# A nanobody against a thioredoxin-like fold

## The starting design and its site

The starting design is a 124-residue nanobody that sits against the strands of a thioredoxin-like fold domain-containing protein from Candidatus Micrarchaeota.

Target sequence: MDPIFIEVITSPNCPHSPKALKVAREIITKCKFPVILQESSIITEEGQIRAYEFNVDSTPAILINGRVAFVGVPTADELRNAVMEVKEKEEDRNTYFF

Starting design: QVQLQESGGGLEQAGDSLRLSCAASGLTSSKYLMGWFRQAPGKEREFVAYINTELDFTYYTNSVKGRFTISRDNAKNTVYLQMNSLKPEDTAVYYCARIVPRPGSTRPGLKYYWGQGTQVTVSS

Computed backbone of the complex, before any changes:
Amino acid sequence: MDPIFIEVITSPNCPHSPKALKVAREIITKCKFPVILQESSIITEEGQIRAYEFNVDSTPAILINGRVAFVGVPTADELRNAVMEVKEKEEDRNTYFF
Amino acid sequence: QVQLQESGGGLEQAGDSLRLSCAASGLTSSKYLMGWFRQAPGKEREFVAYINTELDFTYYTNSVKGRFTISRDNAKNTVYLQMNSLKPEDTAVYYCARIVPRPGSTRPGLKYYWGQGTQVTVSS
Repeated sequence: MDPIFIEVITSPNCPHSPKALKVAREIITKCKFPVILQESSIITEEGQIRAYEFNVDSTPAILINGRVAFVGVPTADELRNAVMEVKEKEEDRNTYFF
Repeated sequence: QVQLQESGGGLEQAGDSLRLSCAASGLTSSKYLMGWFRQAPGKEREFVAYINTELDFTYYTNSVKGRFTISRDNAKNTVYLQMNSLKPEDTAVYYCARIVPRPGSTRPGLKYYWGQGTQVTVSS
């Protein structure tokens, strides 16, 4: 089964960026399937490129499998629900066998 | 850009240990997630393990928990897979991979950068 990829795009002077990352860490420790978490800070060239590629112009932003799911800080339940929706769609694709 | 090279595969007997290495080049940040996948003959490639030392988080697929340990040397941009108590079921080509979400695609925005693979064969 492919992992679910969560990316949090952050900035160093944003007081909400650490909160978004904390929420992401909390929900992934409870998942019973592979979840990859990455922080992409716009202080780095790579983080700037990531923000540009996804048209992210406000931090924090949370991407799930390369799609913006939230701008700002979701609740843990909101993030978990969004992750579970993506997981269900991925399982439908991954179970396409005859 | 990113190039991944696995090494350390070989022929082992059940109960033996083996350490795989994945050296990455072309990375500009140590924060890129790299992990291990494997593909046994006639089976689909499956996720084995990953590590994110900055978030103090690891994942192991159930069949390897307690036997395999993933680690990372950020100074060398190298990820290791220590494989203890090997079983014949662990026989596969082991791939190091970097996973990058990208906008729009046939998979929901994920792109995989694969190494060439290293063969691990475990005989009983």

Numbering runs sequentially along each chain and follows no antibody scheme. In the binder's CDR2 loop, Y50 and N52 hydrogen-bond to the backbone of target V35 and L37, respectively. Binder L33, Y50 and I99 gather around target I36, while P101 and L110 of CDR3 rest on target F5. Framework residue F47 covers target P3 and P34.

All structures and outcomes here are computed predictions, untested by experiment. Each mutant is made from the best design so far, the incumbent, and compared with it.

## CDR3 and CDR2 around target F5 and I36

Carrying P101T, the nanobody probably binds about as well as the incumbent, which stays. Threonine keeps the proline's contact with target F5, reaches N65 and G66, and hydrogen-bonds to R50, while binder P108 meets target R67. These added contacts bring no clear predicted gain.

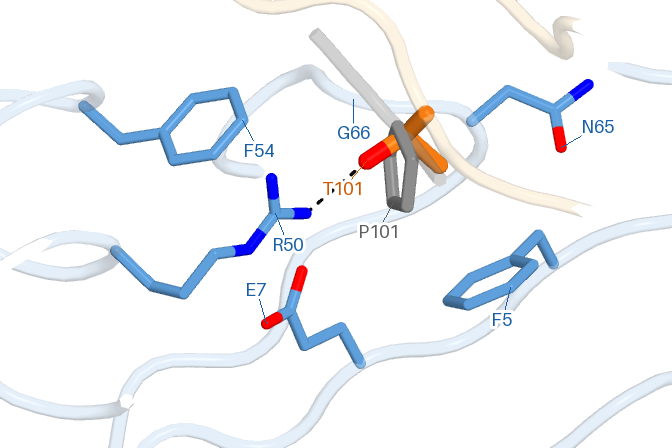
P101T near target F5, R50, N65 and G66, with the old side chain gray, the new one orange and target residues blue. Dashes in these pictures mark polar contacts in a single prediction; the description keeps to bonds found in a majority of the models.

The model says Y112F leaves the strength of the interface about the same, and it is not adopted. This CDR3 tyrosine only grazes target D2 and P3, and phenylalanine still grazes P3, so the hydroxyl appears dispensable.

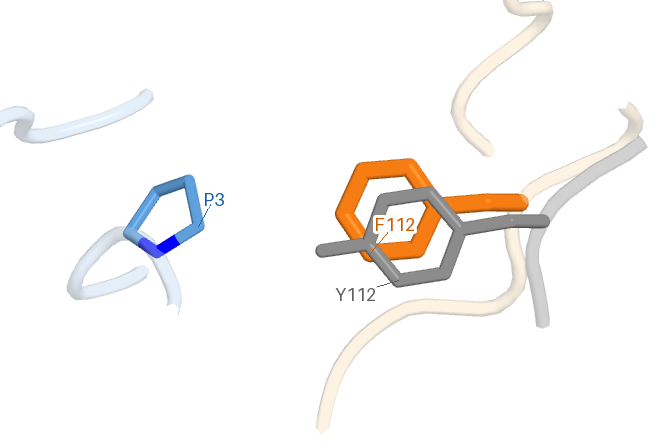
Y112F beside target P3, with the old binder laid onto the new pose.

According to the structural model, Y50K sharply decreases binding. Tyrosine lies against target V35 and I36 and bonds to the V35 backbone, whereas the lysine mutant cannot be placed reliably. A flexible, charged chain is probably a poor substitute for a ring on this nonpolar patch.

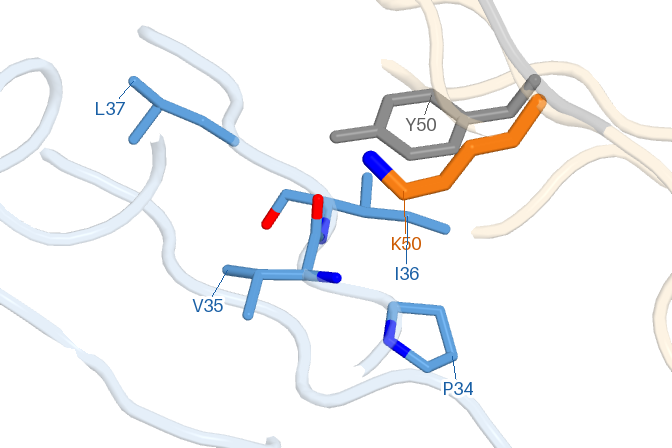
Y50K laid onto the earlier design's pose, beside target V35, I36 and L37.

The binder bearing L110R is predicted to stick less well than the incumbent. Leucine offers target F5 a hydrophobic partner, and with arginine the binding position becomes uncertain. The cost may come from bringing a charge into that contact.

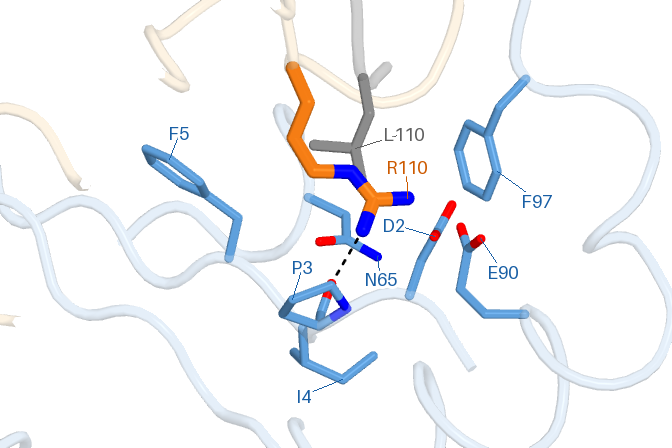
L110R with nearby target residues including P3, F5 and N65.

Against the incumbent, the I99V mutant loses on predicted affinity. Isoleucine leans on target I36, while valine, one carbon smaller, yields no dependable pose. The position plausibly needs the longer hydrophobic reach.

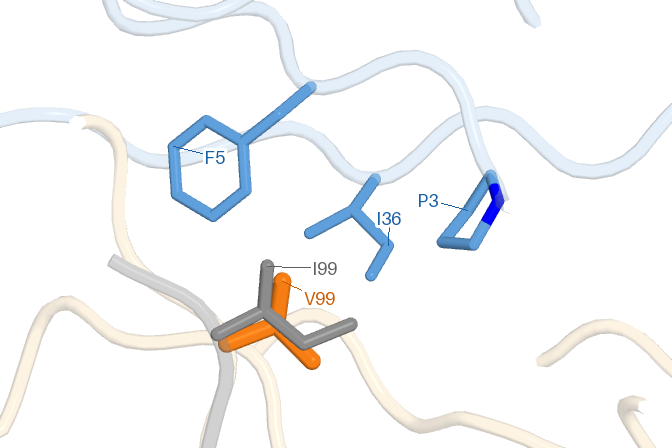
I99V laid onto the earlier design's pose, near target P3, F5 and I36.

With Y50W, the nanobody is probably a weaker binder than the incumbent, and its placement is unresolved. Tryptophan is aromatic, but it is bulkier and has no hydroxyl to offer the backbone of target V35. Together with the lysine result, this suggests that tyrosine's particular shape and hydrogen bonding matter.

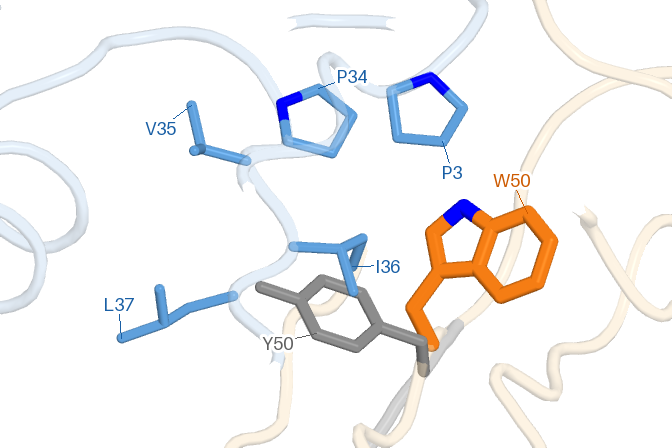
Y50W beside target P34, V35, I36 and L37.

## CDR1 and the base of CDR3

In the model, K31L neither strengthens nor weakens the interface appreciably, so lysine stays. It only skims target Q38 and E39, and leucine finds no lasting partner. The binder shifts, gaining contacts such as its Y32 with target Q38 and losing others, including its I99 with target I36. These changes may offset one another.

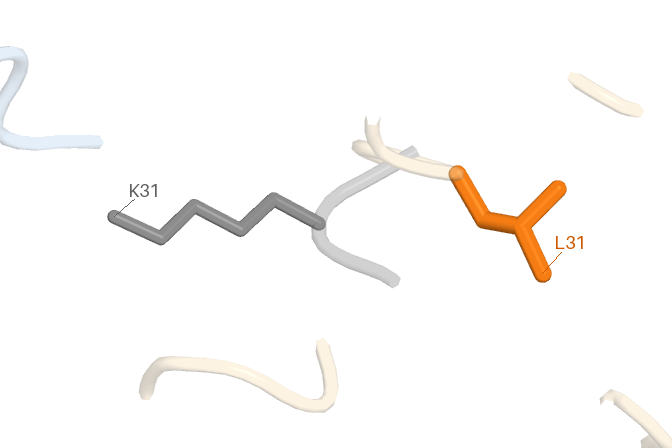
K31L with the old binder laid onto the new pose and no target residue close enough to draw.

The prediction for I99R is a large decrease in binding. A long, charged side chain replaces the isoleucine against target I36, and no trustworthy pose emerges. As with valine, the likely lesson is that this site needs a close nonpolar fit.

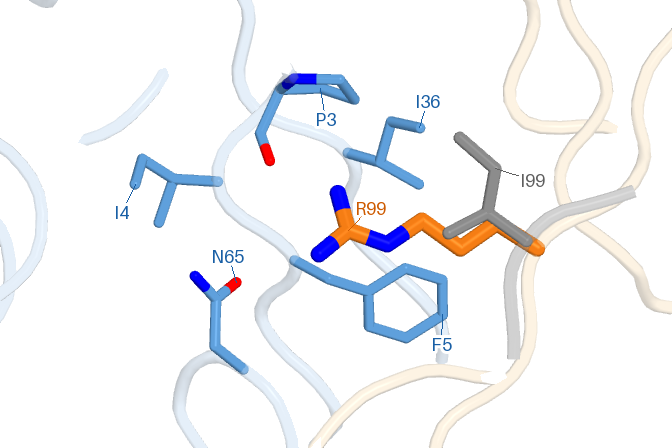
I99R laid onto the earlier design's pose, near target P3, F5 and I36.

The binder bearing S29N is expected to hold the target about as well as the incumbent. Serine has no consistent contact and asparagine merely brushes target E46, apparently too little to matter. The starting design remains the incumbent.

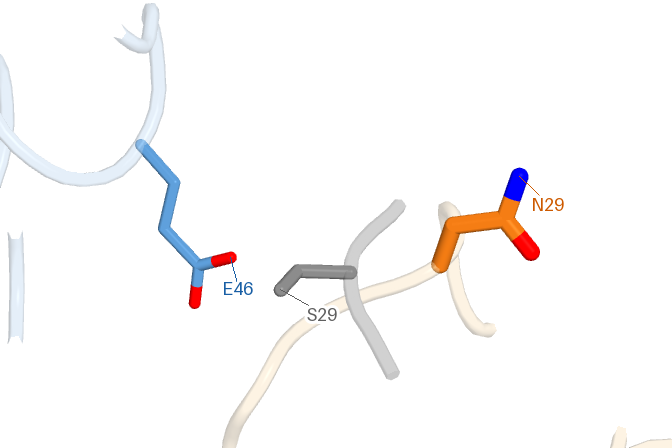
S29N beside target E46.

## CDR2 between a target helix and strand

Against the incumbent, the F57L mutant wins on predicted affinity by a wide margin and takes its place. Phenylalanine rests on target I28 and T29, whereas leucine settles against L37, on the strand that CDR2 already holds by hydrogen bonds. A smaller aliphatic side chain may let the loop seat more comfortably along that strand.

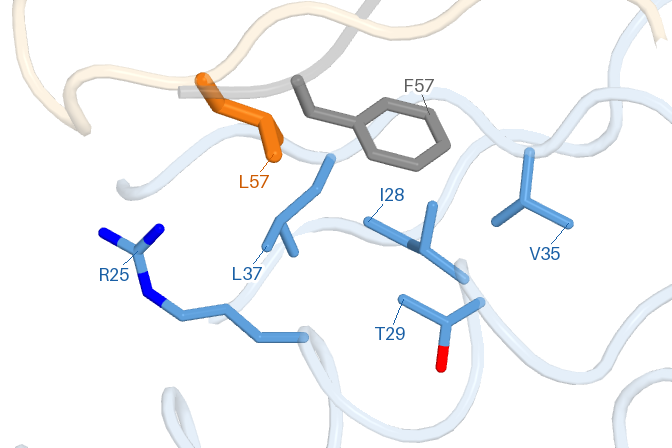
F57L among target R25, I28, T29, V35 and L37.

Carrying L55V as well, the nanobody is probably a far weaker binder than the new incumbent. Leucine contacts target L37 and Q38 and makes a backbone hydrogen bond to R25. Valine keeps none of these, the binder moves, and its Y50 loses the bond to target V35. The shorter, beta-branched side chain seems unable to span the same gap.

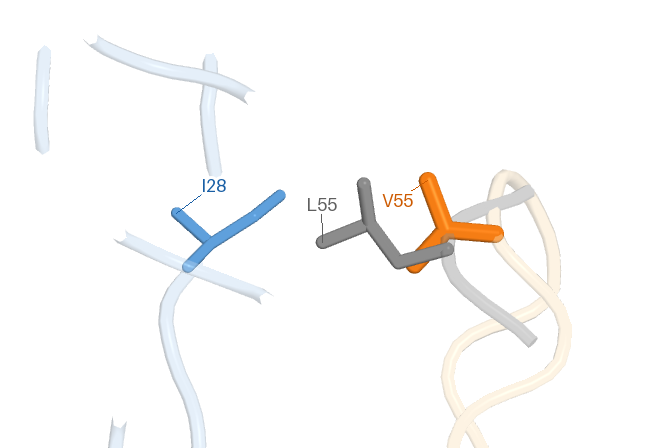
L55V near target I28, with the old binder laid onto the new pose.

## CDR3 near target P3 and F5

The model says Y112A greatly weakens the interface. Tyrosine has only a glancing contact with target P3, yet with alanine the pose changes, leaving this position faintly touching target F97 and F98. Binder R102 and G104 lose their backbone hydrogen bonds to target R50 and E53. Since phenylalanine is tolerated in the starting design, the ring may help support the shape of CDR3.

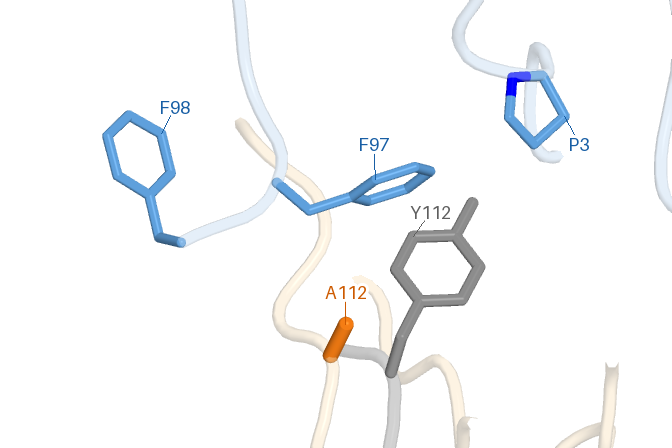
Y112A with target P3, F97 and F98.

According to the structural model, Y112R decreases binding severely. Arginine gains a salt bridge with target D2, but binder Y50, Y59 and R102 lose hydrogen bonds to target V35, F33 and R50, respectively. A new charge pair apparently cannot make up for the missing ring.

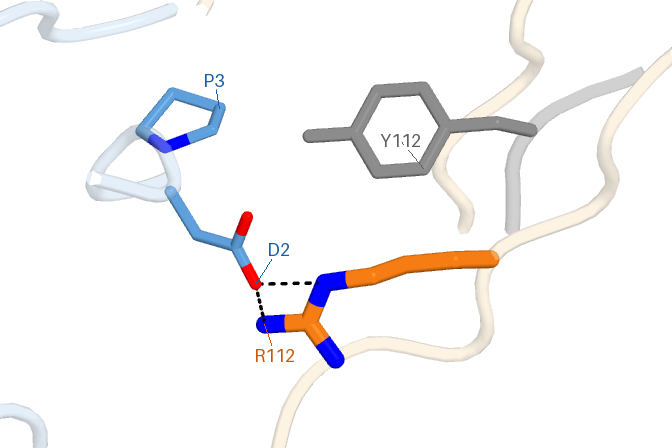
Y112R beside target D2 and P3.

The binder bearing P101A is predicted to stick less well than the incumbent. Proline here touches target F5 and Q38, and alanine retains only F5. The binder shifts, and its Y59 lets go of target I28 and F33. Alanine may be too small or too flexible to hold the loop in place.

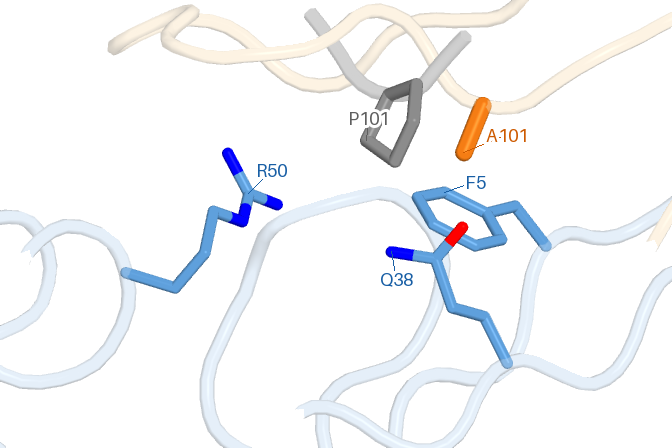
P101A near target F5, Q38 and R50.

## The loops across the target's strands and helices

Against the incumbent, the K31Y mutant wins on predicted affinity and is carried forward alongside F57L. Lysine scarcely reaches target T44. Tyrosine lies against target S40, E46 and G47, hydrogen-bonds to T44 and the S41 backbone, and bonds through its own backbone to Q38. As the pose adjusts, binder S29 meets target E46 and binder I99 meets target F5, although binder Y50 gives up its bond to target V35. Leucine's earlier lack of effect suggests that this site rewards a ring with a polar tip more than hydrophobicity alone.

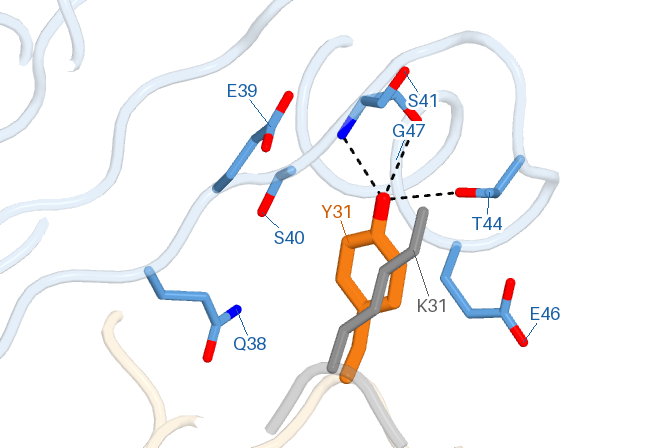
K31Y among target Q38, S40, S41, T44, E46 and G47, with the old binder laid onto the new pose.

With P101I, the nanobody probably binds far more weakly than this incumbent. Isoleucine still touches target F5 but lacks the proline's backbone hydrogen bond to target R50. The binder shifts, parting its S29 from target E46 and its L55 from target Q38. Threonine's tolerance in the starting design implies that proline is not always essential, but the bulkier isoleucine may disturb the loop in this pose.

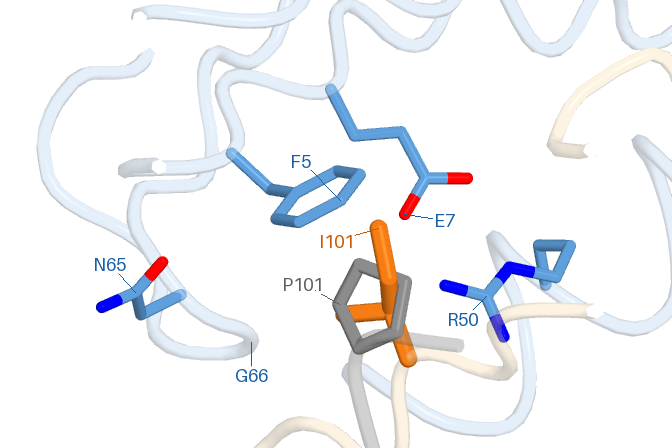
P101I near target F5, E7, R50, N65 and G66.

The model says L57I leaves the interface about as strong as before, and leucine is retained. Both isomers nestle against target L37, which suggests that aliphatic character and size count for more here than the position of the branch.

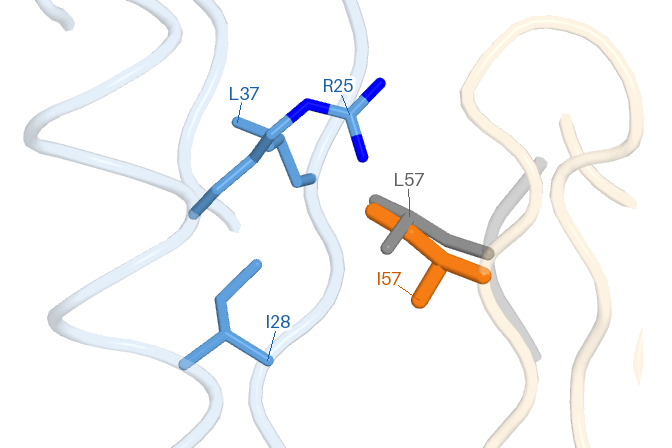
L57I beside target R25, I28 and L37.

P103L is computed to decrease binding greatly. Proline sits against E53 and F54 on a target helix, while leucine only skirts R50 and E53. CDR2 gains contacts, but binder S29, F47 and I99 lose theirs with target E46, I36 and F5, respectively. Proline's compact, rigid ring probably helps fit CDR3 to the helix.

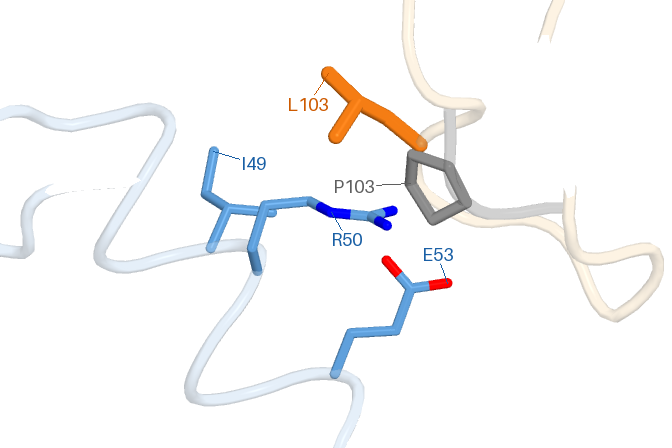
P103L near target I49, R50 and E53, with the old binder laid onto the new pose.

## The whole interface

The best design overall carries K31Y and F57L. It is predicted to bind far better than the starting design, with moderate confidence in the modelled interface.

Final design: QVQLQESGGGLEQAGDSLRLSCAASGLTSSYYLMGWFRQAPGKEREFVAYINTELDLTYYTNSVKGRFTISRDNAKNTVYLQMNSLKPEDTAVYYCARIVPRPGSTRPGLKYYWGQGTQVTVSS

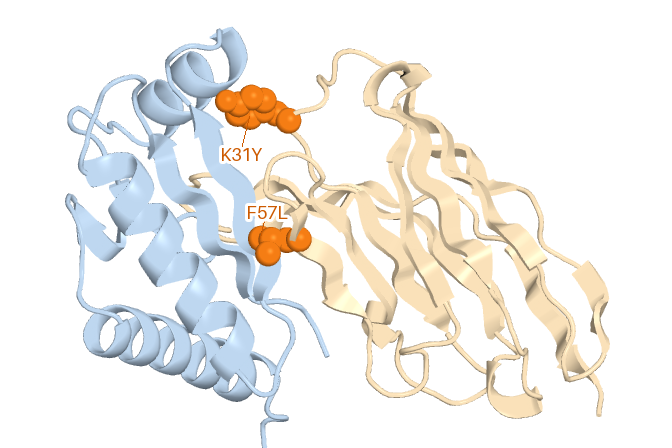
The final complex, with the target pale blue, the binder pale orange and the side chains changed by K31Y and F57L as orange spheres.

The predictions favor a binder that hydrogen-bonds along the target strand at L37 and Q38 and covers the nonpolar surface nearby. In CDR1, this means tyrosine at 31, reaching target S41 and T44. In CDR2, it means Y50 and N52 bonding to the backbone of target L37, with leucine at 55 and leucine or isoleucine at 57 against that same residue. In CDR3, I99, P101 and L110 surround target F5, P103 meets the helix at target E53 and F54, and an aromatic ring is favored at 112 despite its slight contact.

The predictions disfavor positive charge at binder positions 50, 99, 110 and 112, shortening to valine at 55 or 99, tryptophan at 50, alanine or isoleucine at 101, and leucine at 103. They also caution against valuing a new contact on its own, since it may come at the expense of others across the interface.